# Mutational analysis of a minibinder against a DUF3127 protein

The starting design is a 93-residue minibinder that sits against the strands and loops of a DUF3127 domain-containing protein from Prevotellaceae. Nothing here has been tested at the bench: all structures and effects on binding are model predictions.

Target sequence: MEFTGKIKVVLPEVSGTSSHGEWKSQQYVVETEEQYPKRLLFEVFGAEKIQQFDIHEGEKVTVSFDPTAREHEGKWFGSNRAWNIVKL

Starting design: GLYVAFRIDKDRKLYIHLSDEQLTASELSSKFGDEPVPPKSKIKDPDGNDIDVEVEVERDPDTDRTTYKFNVNGVTFTATLLANGSVQLDVNQ

In silico complex, binder last:
Amino acid sequence: MEFTGKIKVVLPEVSGTSSHGEWKSQQYVVETEEQYPKRLLFEVFGAEKIQQFDIHEGEKVTVSFDPTAREHEGKWFGSNRAWNIVKL
Amino acid sequence: GLYVAFRIDKDRKLYIHLSDEQLTASELSSKFGDEPVPPKSKIKDPDGNDIDVEVEVERDPDTDRTTYKFNVNGVTFTATLLANGSVQLDVNQ
Repeated sequence: MEFTGKIKVVLPEVSGTSSHGEWKSQQYVVETEEQYPKRLLFEVFGAEKIQQFDIHEGEKVTVSFDPTAREHEGKWFGSNRAWNIVKL
Repeated sequence: GLYVAFRIDKDRKLYIHLSDEQLTASELSSKFGDEPVPPKSKIKDPDGNDIDVEVEVERDPDTDRTTYKFNVNGVTFTATLLANGSVQLDVNQ
């Protein structure tokens, strides 16, 4: 799926450990430039991709992402993991 | 095993969560809670046991870097918050 807009928020990085080593993730909010804006919360997973995409507030981008969801402790959590970013 | 996740926010406050599986950023956003980790604290593991955590914090004003050192069950985490908001992590057992 694709979403085009302006980066509104760059959230703090989340880091941790797993059985496969260290991991890093960062979430962002992108907003359409419309009278009634739409917003997408998306995630970039991995230190390399976070550095490669180099996303900053105010940048205009097209986000290519895969929407997923999974259950954890009886609640459902959605994720919009980006696999590509095109800066406009 | 024991999985450690952490976040350092823009106010330089550290948040830690301990789990029995790797969690996503979305799942963790509700897990870190409202209170940052104090210099000496007890944090619950996924079985409900108290884990002692001591956090050493050092800020370098010349580079605007802040280094957090904390130990969880013998594993030492060294996380450096850079001026641009990136976190560099080194983990030693």

The binder's first strand pairs with the target's S15–T17 segment through backbone hydrogen bonds from V4 and F6. A binder loop and the following helix, spanning E21 to F32, face target W23, R70, H72 and F77, while the seventh strand reaches target E13, T17, E22 and K24. Below, residues belong to the binder unless assigned to the target.

## Trial 1. R7I, I8L and S26A

In the first strand, R7 rests on target P12 and V14, and I8 grazes target P12 and E13. In the helix, S26 hydrogen-bonds to the backbone of target G78. R7I, I8L and S26A may render the binder far less potent than the starting design, and are discarded. No reliable pose emerges. Alanine lacks serine's hydroxyl and isoleucine lacks arginine's reach, so either could contribute.

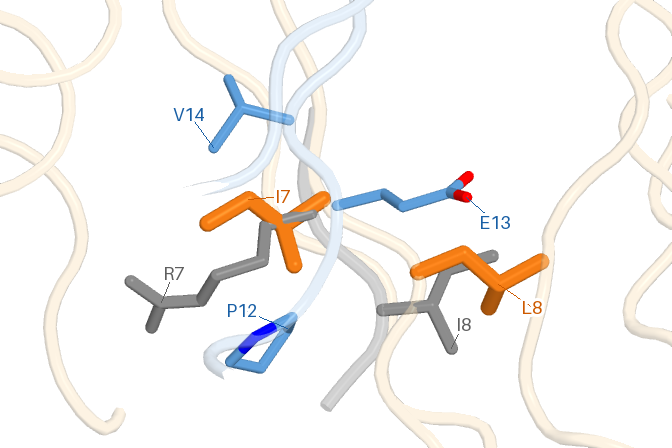
R7I and I8L near target P12, E13 and V14, with old side chains gray, new ones orange and target residues blue. Only one of the repeated predictions is pictured each time, with dashes for its possible hydrogen bonds; the text counts only contacts that most of the models share.

## Trial 2. Q22S, T76E and L82P

Loop residue Q22 lies against target W23 and bonds through its backbone to target R70. T76 and L82, in the sixth strand, make no lasting target contact. Relative to the starting design, Q22S, T76E and L82P make a much poorer predicted binder, with no dependable pose. Serine shortens an interface side chain, but proline, which lacks a backbone NH, could equally disrupt the binder's own sheet.

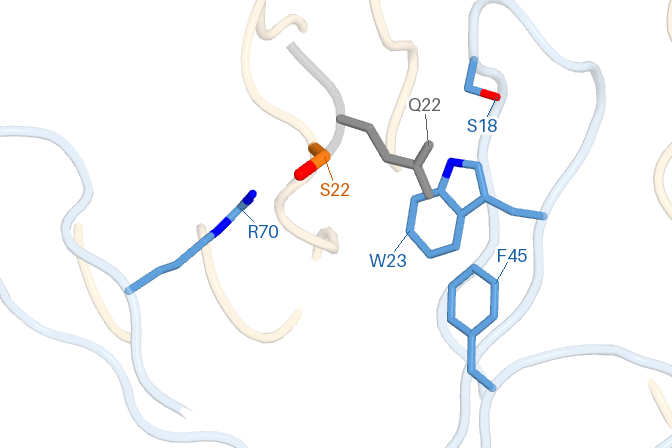
Q22S, overlaid on the earlier design's pose, with target S18, W23, F45 and R70.

## Trial 3. D9A and F77L

D9 brushes target P12 from the first strand, and the binder's F77, in the sixth, lies on target T17. The short version for D9A and F77L: likely much worse binding. Both positions keep their contacts, although E27 stops packing against target H72. The contacts explain little here; replacing a buried or supporting aromatic ring with leucine might loosen the binder's packing.

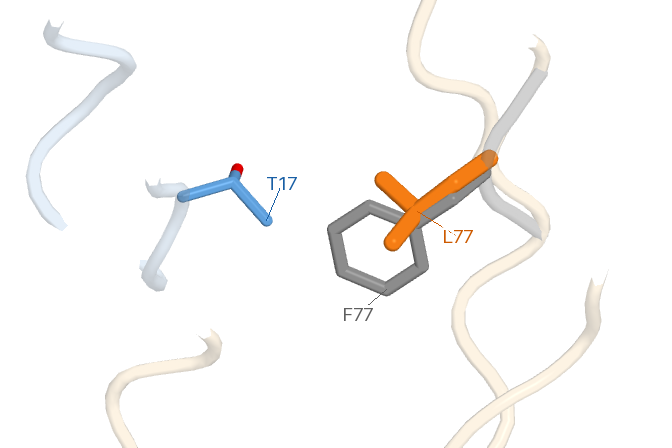
The binder mutation F77L beside target T17.

## Trial 4. F32M and G85R

Helix residue F32 presses on target V14, while G85, in the seventh strand, just reaches target E13. F32M and G85R vs. the starting design: weaker in the prediction. M32 only skims target V14, and R85 forms no salt bridge with target E13. S30 gains contact with target F77, but R7 leaves target P12. A flexible methionine may cover this hydrophobic spot less well than a ring.

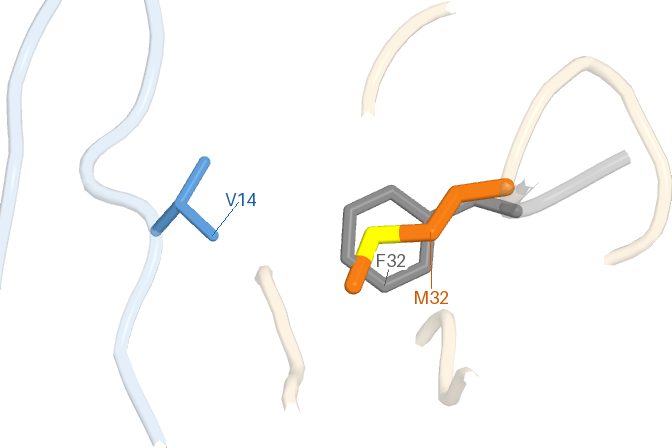
F32M beside target V14.

## Trial 5. D9R and A25R

D9R reverses a charge at the rim near target P12, and A25R enlarges a helix residue that sits against target Q27. Once they are introduced, the predicted interaction weakens sharply, and the binder cannot be placed with confidence. Arginine may be too large for the space that A25 occupies, though the charge reversal could also matter.

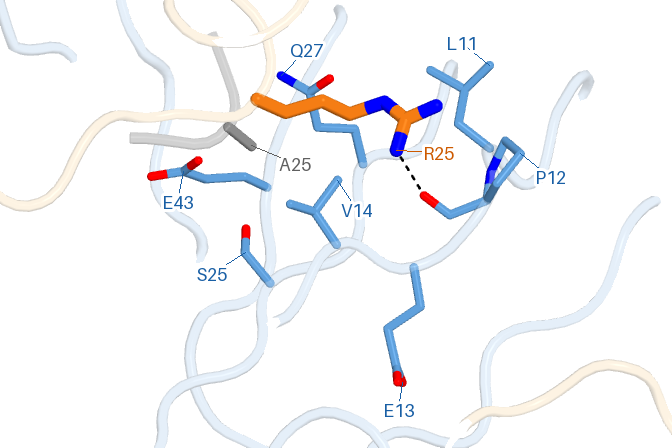
A25R among target residues including V14, S25, Q27 and E43.

## Trial 6. A25E, L28I and V87A

A25 and L28 meet target Q27 and W23 from the helix, and the backbone of V87 hydrogen-bonds to target E13 and K24. A25E, L28I and V87A may leave the binder far less potent than the best design so far, still the original. The pose is unresolved. Plausible causes include crowding at position 25, a β-branched residue in the helix, and alanine's weaker preference for strands.

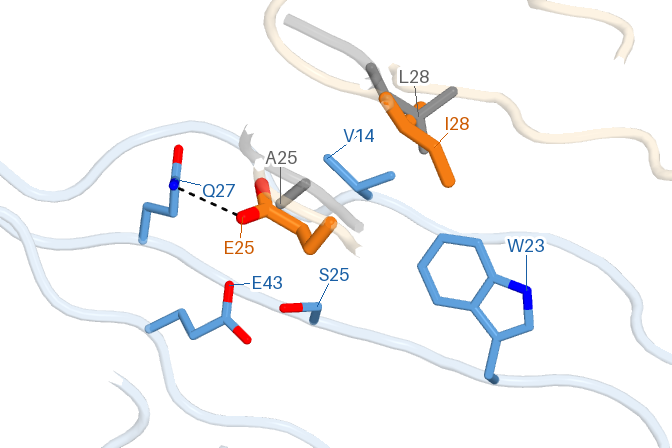
A25E and L28I with target V14, W23, S25, Q27 and E43.

## Trial 7. S26D and E27S

S26 bonds to the backbone of target G78. Its neighbor E27 forms a salt bridge with target R70 and lies against target H72 and F77. Relative to the starting design, S26D and E27S give a much poorer predicted binder that finds no convincing pose. Serine cannot supply the salt bridge, and aspartate cannot normally donate a hydrogen bond, so both helix anchors may be compromised.

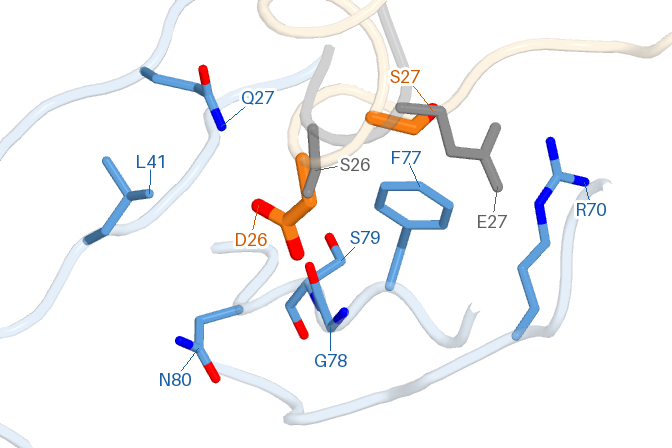
E27S and S26D, overlaid on the earlier design's pose, with target residues including Q27, R70, F77 and G78.

## Trial 8. L28K and L89N

L28 contacts target W23, and L89, in the seventh strand, contacts target E22. The short version for L28K and L89N: likely much worse binding, with no trustworthy pose. Both mutations put polar groups in place of leucine, which may cost hydrophobic packing at the interface or within the binder.

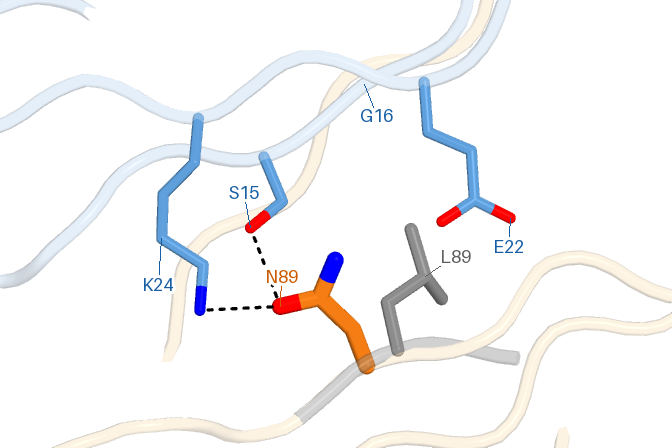
L89N with target S15, G16, E22 and K24.

## Trial 9. T24S, S86P and V91I

Loop residue T24 lightly touches target R70. In the seventh strand, S86 grazes target E13 and V91 rests on target T17 and E22. T24S, S86P and V91I vs. the starting design: far weaker by prediction, and without a settled pose. Proline is a natural suspect, since it could distort the backbone next to V87, but the conservative mutations are not cleared.

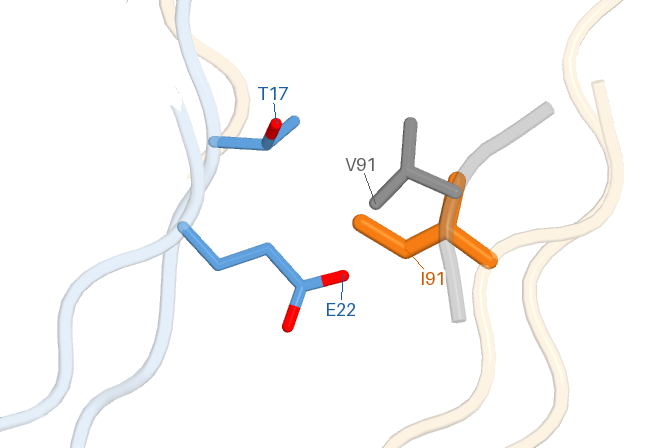
V91I beside target T17 and E22.

## Trial 10. K31Y, S86I and V91L

Helix residue K31 forms a salt bridge with target E73, while S86 and V91 lie near target E13 and T17, respectively. Once K31Y, S86I and V91L are introduced, the modelled interaction weakens greatly. Y31 trades the bridge for hydrogen bonds to target H72 and packing on target H72 and F77. I86 makes only glancing contact, L91 keeps valine's partners, and S30 reaches target F77. These contacts do not account for the decline.

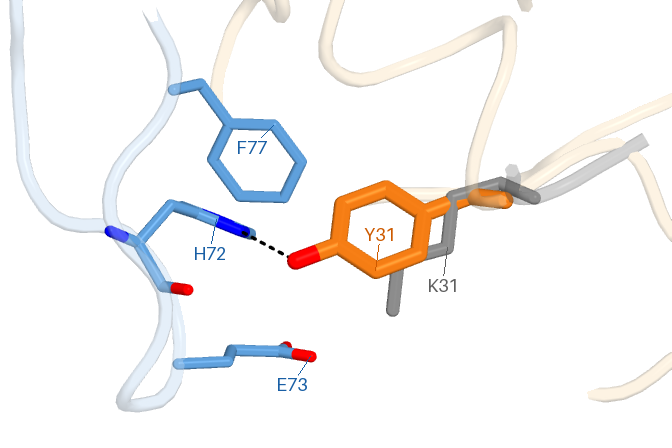
K31Y with target H72, E73 and F77.

## Trial 11. T24I and L28I

T24, just before the helix, skims target R70, and L28 leans on target W23. T24I and L28I may render the binder far less potent than the starting design, with no credible pose. L28I also appears in trial 6, suggesting that leucine's shape matters. However, isoleucine at position 24 also removes a hydroxyl that might cap the helix.

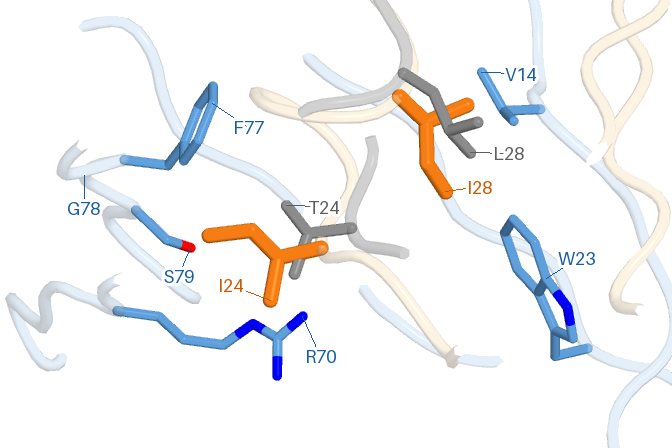
L28I and T24I with target residues including V14, W23, R70 and F77.

## Trial 12. F6L and D9W

F6 pairs with target S15 through the backbone and also packs against it, while D9 lies at the edge of target P12. Relative to the starting design, F6L and D9W make a much poorer predicted binder whose placement is uncertain. Leucine can make the same backbone bonds, so the cause may be the lost ring or the bulky tryptophan.

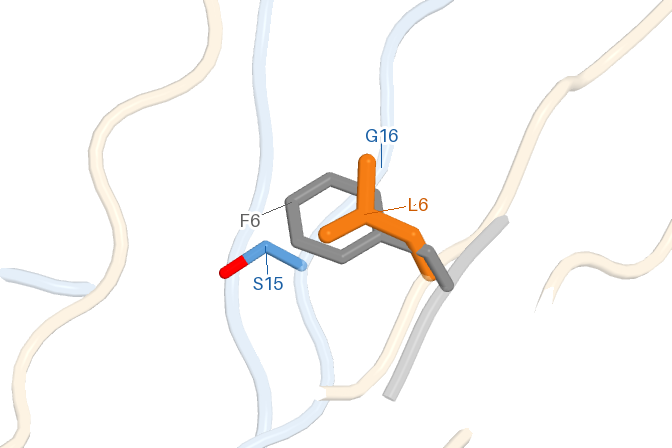
F6L beside target S15 and G16.

## Trial 13. Y3F and Q22E

Y3, in the first strand, lies on target S18. Q22 contacts target W23 and makes a backbone bond to target R70. The short version for Y3F and Q22E: likely better binding, and this becomes the best design so far. F3 still meets target S18. E22 keeps the backbone bond but exchanges target W23 for S18, and hydrogen-bonds to the side chain and backbone of target S19. A carboxylate suits this loop's hydroxyl and amide donors, which may explain the gain, although neither mutation is tested alone.

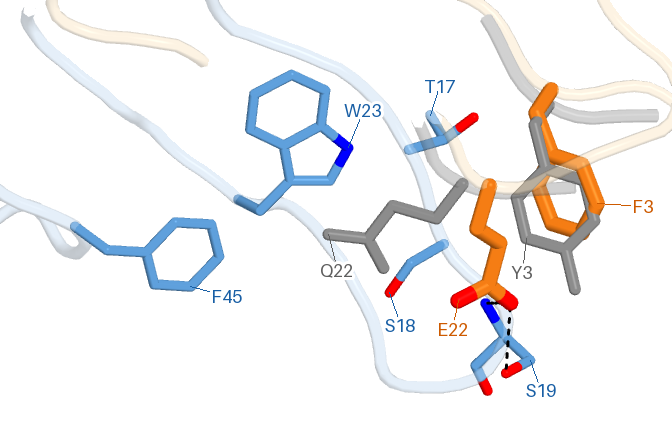
Q22E and Y3F with target residues including S18, S19 and W23.

## Trial 14. K31R and V87N

K31 pairs with target E73, and V87 offers its backbone to target E13 and K24. K31R and V87N vs. the best design so far, which now carries F3 and E22: far weaker in the model, so neither is kept. R31 retains the salt bridge and bonds to target H72, and N87 adds bonds to target E13 and S15. E22 and T24 gain some packing, while A25 loses target Q27. The extra polar contacts may not repay the cost of shedding water or of losing a strand-favoring valine.

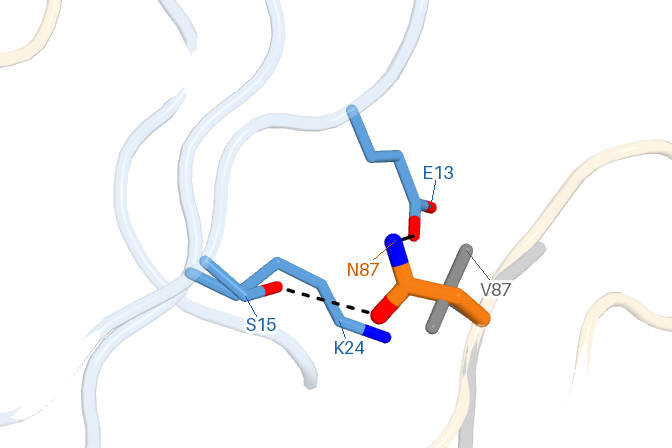
V87N with target E13, S15 and K24.

## Trial 15. A5S, T24S and E27L

In the best design so far, first-strand A5 only brushes target S15, G16 and W23, T24 brushes target R70, and E27 forms its salt bridge with that arginine. Once A5S, T24S and E27L are introduced, the predicted interaction weakens severely, and they are dropped. L27 still covers target H72 and F77, but the bridge is gone. S5 behaves like alanine, S24 loses contact, and L23 leaves target H72. Together with trial 7, this suggests that position 27 needs its charge.

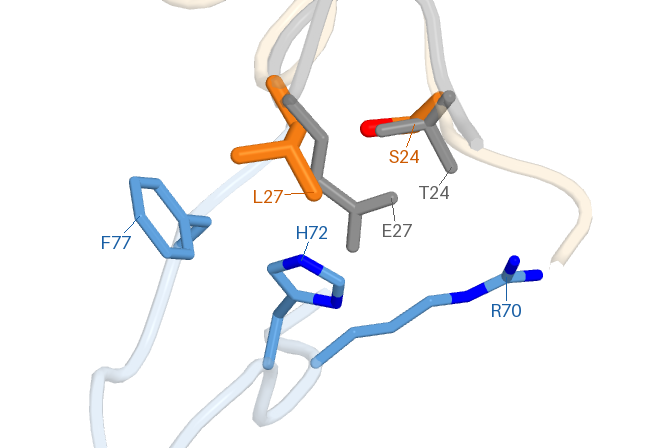
E27L and T24S with target R70, H72 and F77.

## Trial 16. F6N and A25Q

F6 lies along target S15, and A25 sits against target Q27. F6N and A25Q may make the binder far less potent than the trial 13 design, which stands. No pose is well supported. The result fits a need for an aromatic ring at position 6, a small residue at position 25, or both.

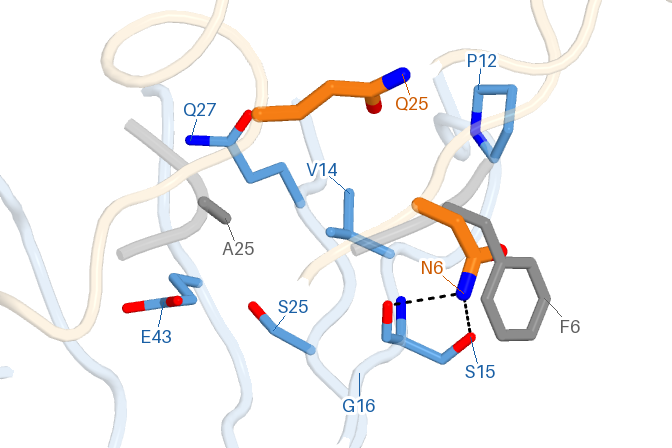
A25Q and F6N with target residues including V14, S15, G16 and Q27.

## Trial 17. F3M, K31A and S41A

F3 rests on target S18, K31 bridges to target E73, and S41, in the third strand, has no persistent target contact. Relative to the best design so far, F3M, K31A and S41A make a better predicted binder, and all are kept. M3 packs against target W23, as A5 now does, and F6 reaches target G16. E22 moves its hydrogen bonding from target S19 to S18, and V4 loses a bond to target T17 while keeping the strand pairing. Neither new alanine holds a target contact, so the bridge to target E73 appears dispensable. Methionine's flexible fit against the tryptophan may help, but the credit cannot be divided.

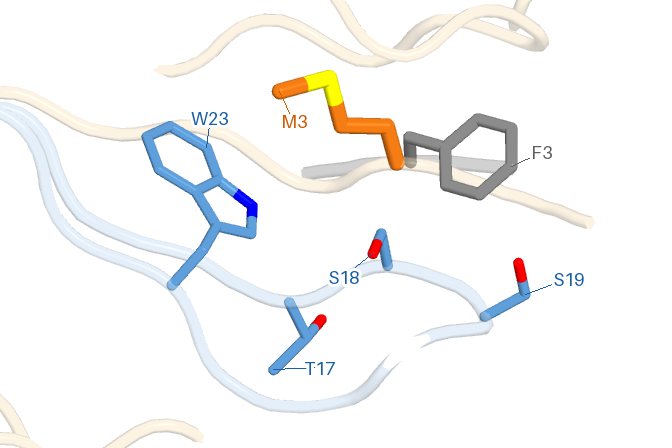
F3M with target T17, S18, S19 and W23.

## The final design and what the target favors

The best design overall comes from trial 17. It differs from the start by Y3M, Q22E, K31A and S41A, and is predicted to bind better, with a confidently modelled interface.

Final design: GLMVAFRIDKDRKLYIHLSDEELTASELSSAFGDEPVPPKAKIKDPDGNDIDVEVEVERDPDTDRTTYKFNVNGVTFTATLLANGSVQLDVNQ

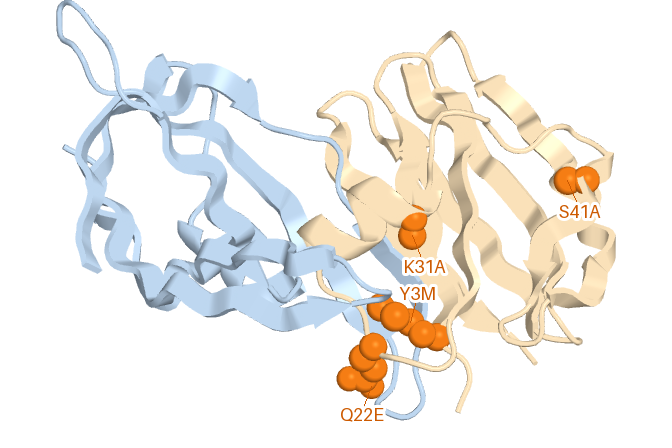
The final complex, with the target pale blue, the binder pale orange and side chains that differ from the start as orange spheres.

The predictions favor a binder that pairs with target S15 and T17 through the backbones of F6 and V4, and holds target E13 and K24 through that of V87. Hydrophobic side chains support this pairing: M3, A5 and L28 around target W23, aromatic F32 on target V14, and F6, F77, L89 and V91 along target S15–T17. The favored polar contacts are E22 with target S18 and H20, S26 with target Q27 and G78, and E27 with target R70. Position 25 appears to need a small residue, and alanine suffices at position 31.

The predictions discourage proline in strands, long side chains at position 25, loss of the acid at position 27, and replacement of L28 or the phenylalanines at positions 6, 32 and 77. Every variant that replaces D9 or T24 also fares badly, despite their slight contacts, and extra hydrogen bonds alone do not ensure better predicted binding. Because every trial combines mutations, these preferences remain inferences about individual positions.